# A nanobody against a bacterial response regulator

The surface we are looking at lies on a response regulator from an Ignavibacteria bacterium. It has a loop that offers exposed backbone, and beside it a helical patch with aromatic side chains and acidic residues along the rim. Our binder, a nanobody, covered both. Every structure and outcome here came from computation, and none from experiment.

The target sequence: MKRKKILLVEDEKAIQILIVYNLKKFGLEVELKENAESALEYLNHQTDYPDLIISDVLLPGMNGVNFCKVLKNTSEISEIPFILLSSVDYDFYRDGAASAGADLFMTKPFRIKDFLNAINELGIN

The starting nanobody: EVQLVESGGGLVQPGGSLRLSCAASGRIDNIDDMGWYRQAPGKGRELVAGILVGIDFTGYADSVKGRFTISRDNAKNTLYLQMNSLRPEDTAVYYCAFRVNYYSGGRPGYDLYWGQGTLVTVSS

Residues are numbered sequentially along each chain, not by an antibody scheme. Each trial made one change to the current lead, the best design up to that point.

## L52R

We began in CDR2, where the binder's L52 rested against the target's F92 and Y93, and swapped it for arginine. Relative to the starting design, L52R greatly weakened the predicted association. The variant could not be placed reliably on the target, probably because a charged group is costly to bury against aromatic rings.

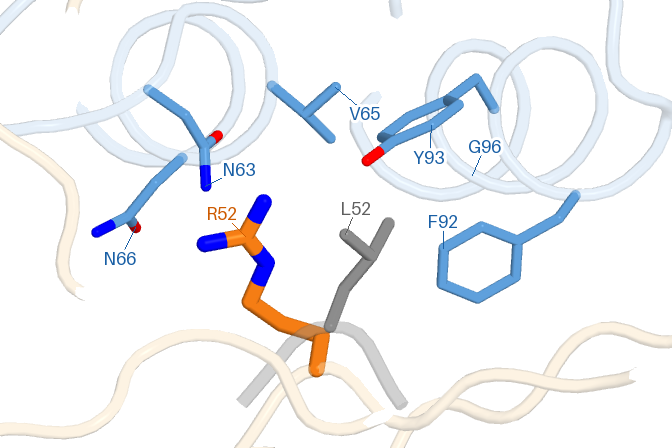
L52R, overlaid on the earlier pose, with the old side chain gray, the new one orange, and target residues including F92 and Y93 blue. Throughout, dashed lines are the polar contacts of just the one model drawn; the text counts only contacts that most of the models share.

## D33N

The binder's D33, in CDR1, only grazed the target's N63 and Y93. With asparagine there, the nanobody was predicted to bind about as strongly. N33 just brushed Y93, so removing this charge seemed to matter little. The starting design stayed in front.

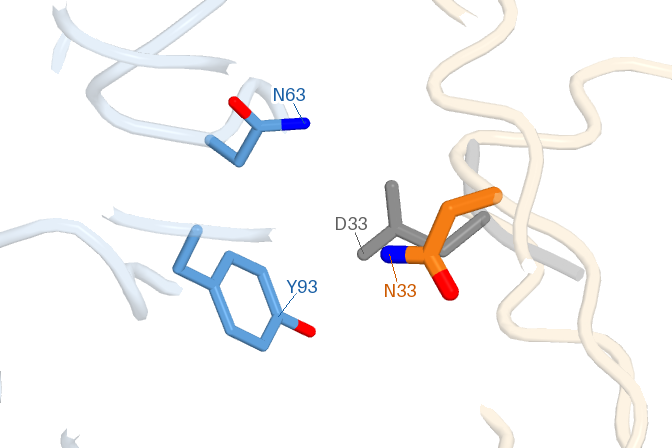
D33N beside the target's N63 and Y93.

## L52F

Next, the binder's L52, lying against the target's F92 and Y93, became phenylalanine. The thing to know about L52F is that it strengthened the modelled interaction. The ring kept both aromatic partners and also reached the target's N63, V65 and G96, suggesting that it filled a hydrophobic space better than leucine. Elsewhere, the binder's D32 gained a hydrogen bond to the backbone of N63, and its D62 a backbone hydrogen bond to the target's D91. This became the current lead.

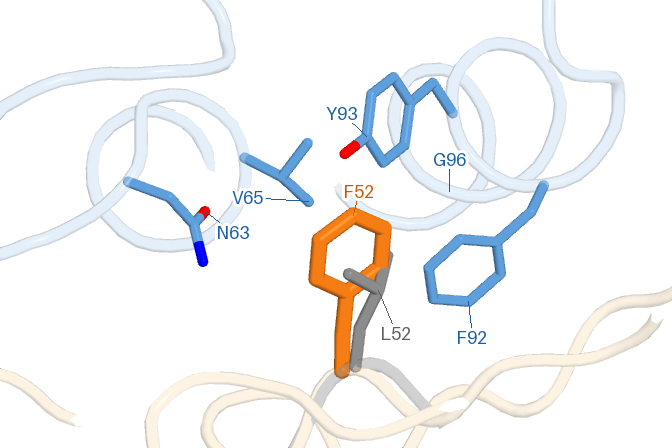
L52F among the target's N63, V65, F92, Y93 and G96.

## G50K

The binder's G50, in CDR2, lay just within reach of the target's F92. Compared with the current lead, a lysine there sharply weakened the predicted association, and no dependable binding mode emerged. Glycine probably left room for the target's ring, which a long, charged side chain would crowd.

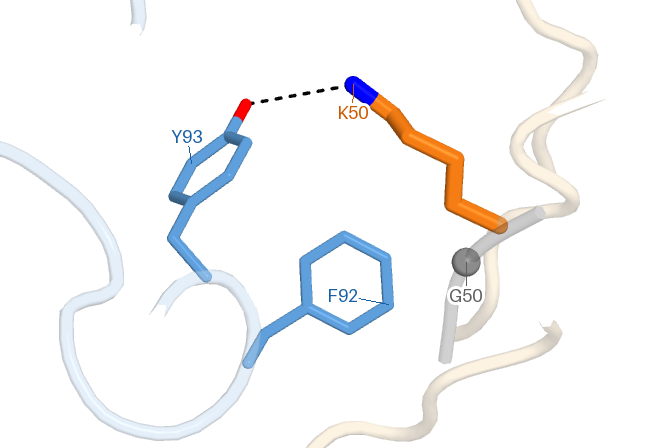
G50K near the target's F92 and Y93.

## R99L

In CDR3, the binder's R99 donated a hydrogen bond to the backbone of the target's L59. Changed to carry leucine, the nanobody was expected to bind far less strongly, and its position on the target became uncertain. Leucine's side chain cannot donate a hydrogen bond, so it presumably left that backbone without a partner.

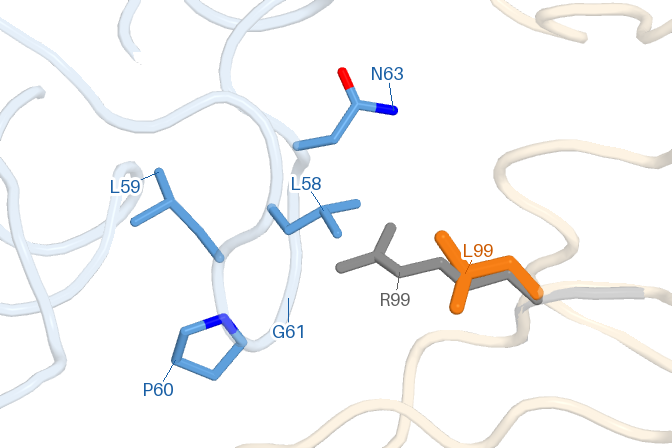
R99L, overlaid on the earlier pose, by the target's L58, L59, P60, G61 and N63.

## D33S

We returned to the binder's D33, now only skimming the target's N63, and made it serine. What D33S did was strengthen the predicted interaction. Yet S33 made no lasting contact with the target, and the neighboring D32 lost a hydrogen bond to the target's N66, so the contacts do not explain the gain. Since asparagine had made little difference, smaller size may have mattered more than charge. D33S joined L52F in the current lead.

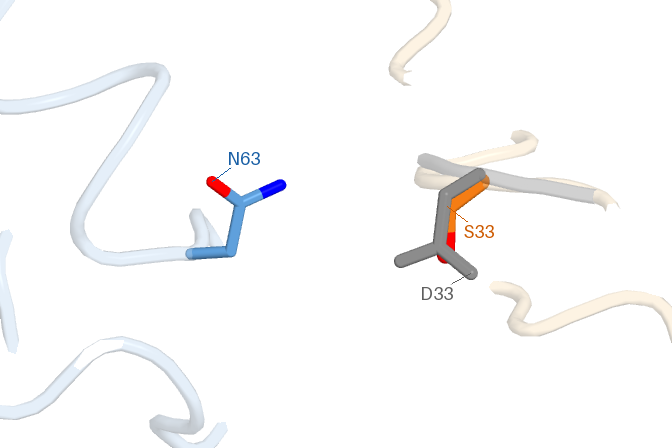
D33S near the target's N63.

## D111T

The binder's D111, in CDR3, had no persistent contact with the target. Replacing it with threonine left the predicted association essentially unchanged. T111 also stayed clear of the target, as we might expect for a position outside the interface, and the change was not kept.

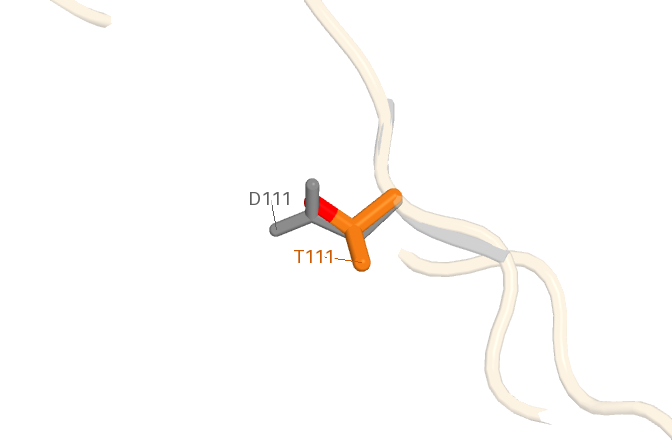
D111T, with no target residue close enough to draw.

## F57T

The binder's F57, in CDR2, lay across the target's F92, D95, G96 and S99. With threonine in its place, the nanobody was predicted to bind much less strongly. T57 touched and hydrogen-bonded to S99 but lost the rest of the patch. The binder's D32 and R99 gained hydrogen bonds to the target's N66 and G61 backbone, respectively, but these apparently could not replace a broad ring lying on a helix.

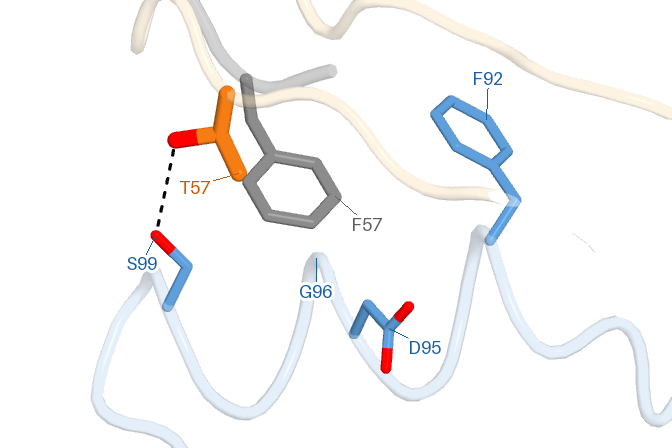
F57T against the target's F92, D95, G96 and S99.

## Y103K

The binder's Y103, in CDR3, leaned on the target's E37 and hydrogen-bonded to it. The point about Y103K is that it weakened the computed interaction. Lysine could in principle form a salt bridge with glutamate, but K103 found no stable contact. A flexible chain at this edge may simply have preferred the solvent.

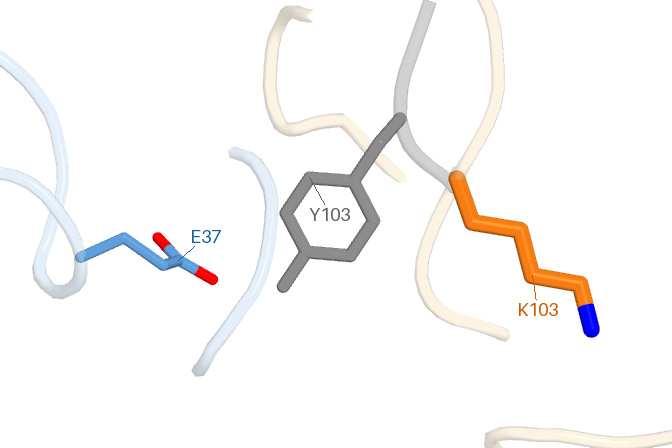
Y103K near the target's E37.

## I55L

The binder's I55, in CDR2, sat against the target's N66 and K69. Relative to the current lead, its isomer leucine greatly weakened the predicted association. L55 still touched K69, reached the target's A100, and made a backbone hydrogen bond to N66 in place of the earlier packing. These contacts hardly account for so large a loss, though isoleucine's branching near the backbone may have helped shape the loop.

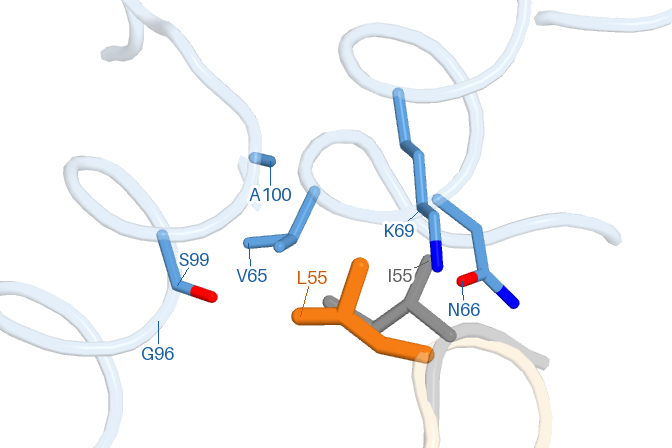
I55L among the target's V65, N66, K69 and A100.

## F57I

Back at the binder's F57, spread over the target's F92, D95, G96 and S99, we tried isoleucine. So changed, the nanobody was expected to bind far more weakly. I57 reached only S99, although the binder's R99 picked up a hydrogen bond to the target's G61 backbone. A polar and a nonpolar replacement had now lost the same partners, which suggests that the ring's reach and flatness mattered beyond hydrophobicity alone.

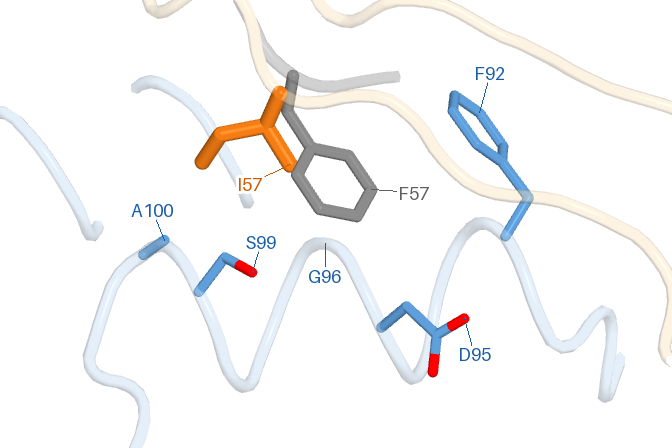
F57I beside the target's F92, D95, G96 and S99.

## N101D

The binder's N101, in CDR3, nestled against the target's G61 and hydrogen-bonded to its backbone. The effect of N101D was to weaken the modelled interaction. D101 still touched G61, but the hydrogen bond was gone, probably because aspartate lacks the amide's ability to donate one. New contacts from the binder's I55 to the target's V65, and from its P108 to the target's P60, did not compensate.

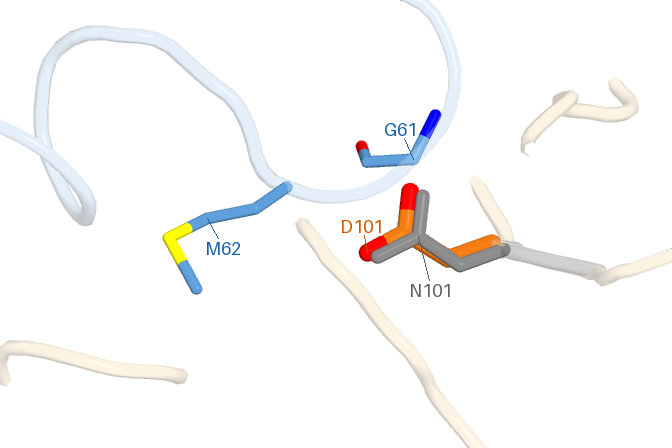
N101D next to the target's G61 and M62.

## Y103R

The binder's Y103, with its packing and hydrogen bond to the target's E37, next became arginine. Against the current lead, this weakened the predicted association. R103 scarcely reached E37, while the binder's R99 gained contact with the target's L58. Neither positive residue had matched tyrosine, whose rigid ring probably both covered the glutamate and held a hydroxyl in place.

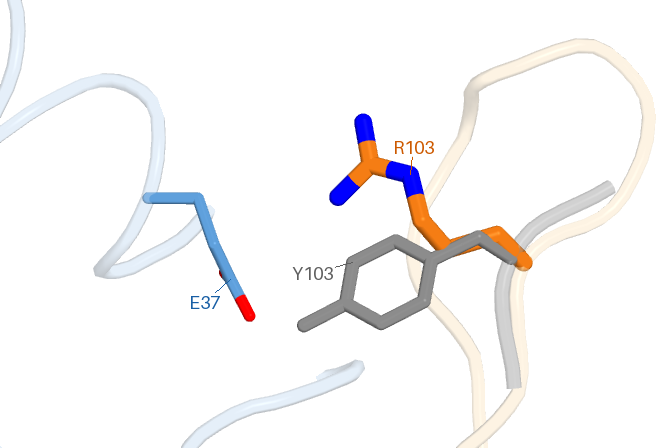
Y103R near the target's E37.

## G59P

The binder's G59, in CDR2, made only glancing contact with the target's F92. With proline there, the nanobody was predicted to bind much less strongly, and no trustworthy placement was found. Proline restricts the backbone and removes its amide hydrogen, so it may have distorted the strand facing F92.

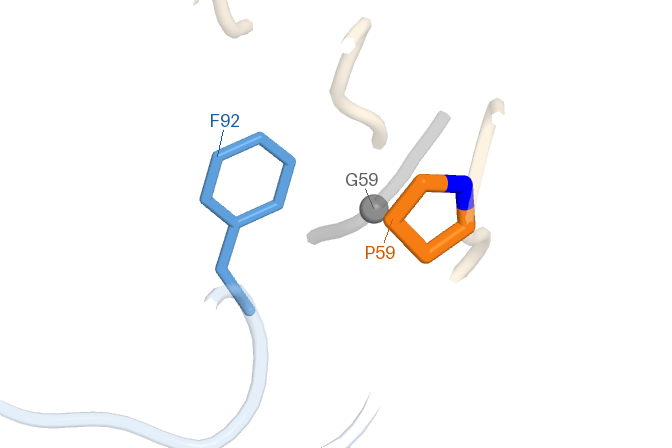
G59P beside the target's F92.

## R99K

The binder's R99, hydrogen-bonded to the backbone of the target's L59, now became lysine. The thing to know about R99K is that it strengthened the predicted interaction. K99 bonded to the backbones of both L59 and G61 and lay against the target's L58. The binder's Y110 also settled onto L58 and L59, although its D62 came near the like-charged D95 of the target. Unlike leucine, lysine remained a donor, and its compact tip perhaps fitted this loop better than arginine's. The change was kept.

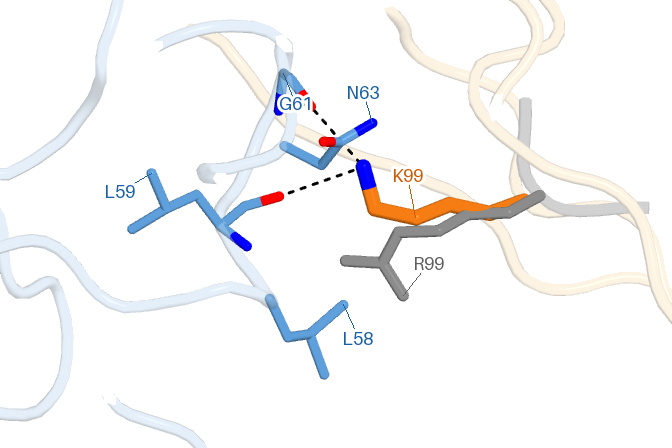
R99K by the target's L58, L59, G61 and N63.

## What this target wants

The best design carried L52F, D33S and R99K. It was predicted to bind far better than the starting nanobody, with a confidently modelled interface.

Its sequence: EVQLVESGGGLVQPGGSLRLSCAASGRIDNIDSMGWYRQAPGKGRELVAGIFVGIDFTGYADSVKGRFTISRDNAKNTLYLQMNSLRPEDTAVYYCAFKVNYYSGGRPGYDLYWGQGTLVTVSS

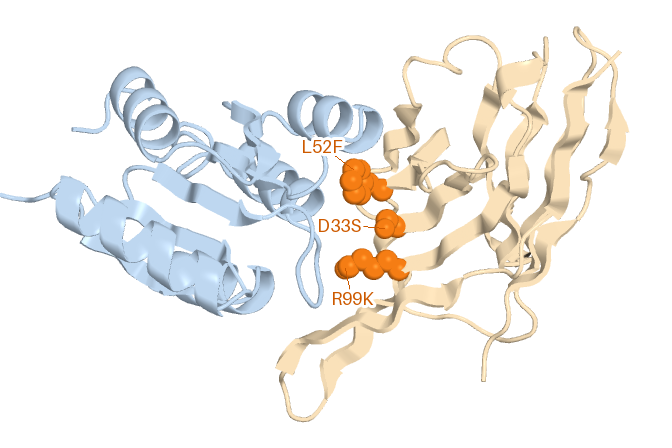
The final complex, with the target pale blue, the binder pale orange, and the side chains changed from the start as orange spheres.

On the helical patch around the target's F92, Y93 and G96, the predictions favor aromatic rings at binder positions 52 and 57, with isoleucine at 55 against N66 and K69. Along the target's L58 to G61 loop, they favor donors to the backbone: lysine at 99 and asparagine at 101. At the target's E37 they favor tyrosine at 103, and at position 33, less explicably, serine. The binder's D32, L47, P108, G109 and Y110 also contributed contacts, as did a salt bridge from its K65 to the target's D95, but these positions went untested.

The predictions argue against arginine at 52, smaller branched residues at 57, leucine at 55, and side chains that cannot donate a hydrogen bond at 99 or 101. They also favor keeping the glycines at 50 and 59 over lysine and proline, and they warn against trading tyrosine 103 for a positive charge merely because an acid lies opposite.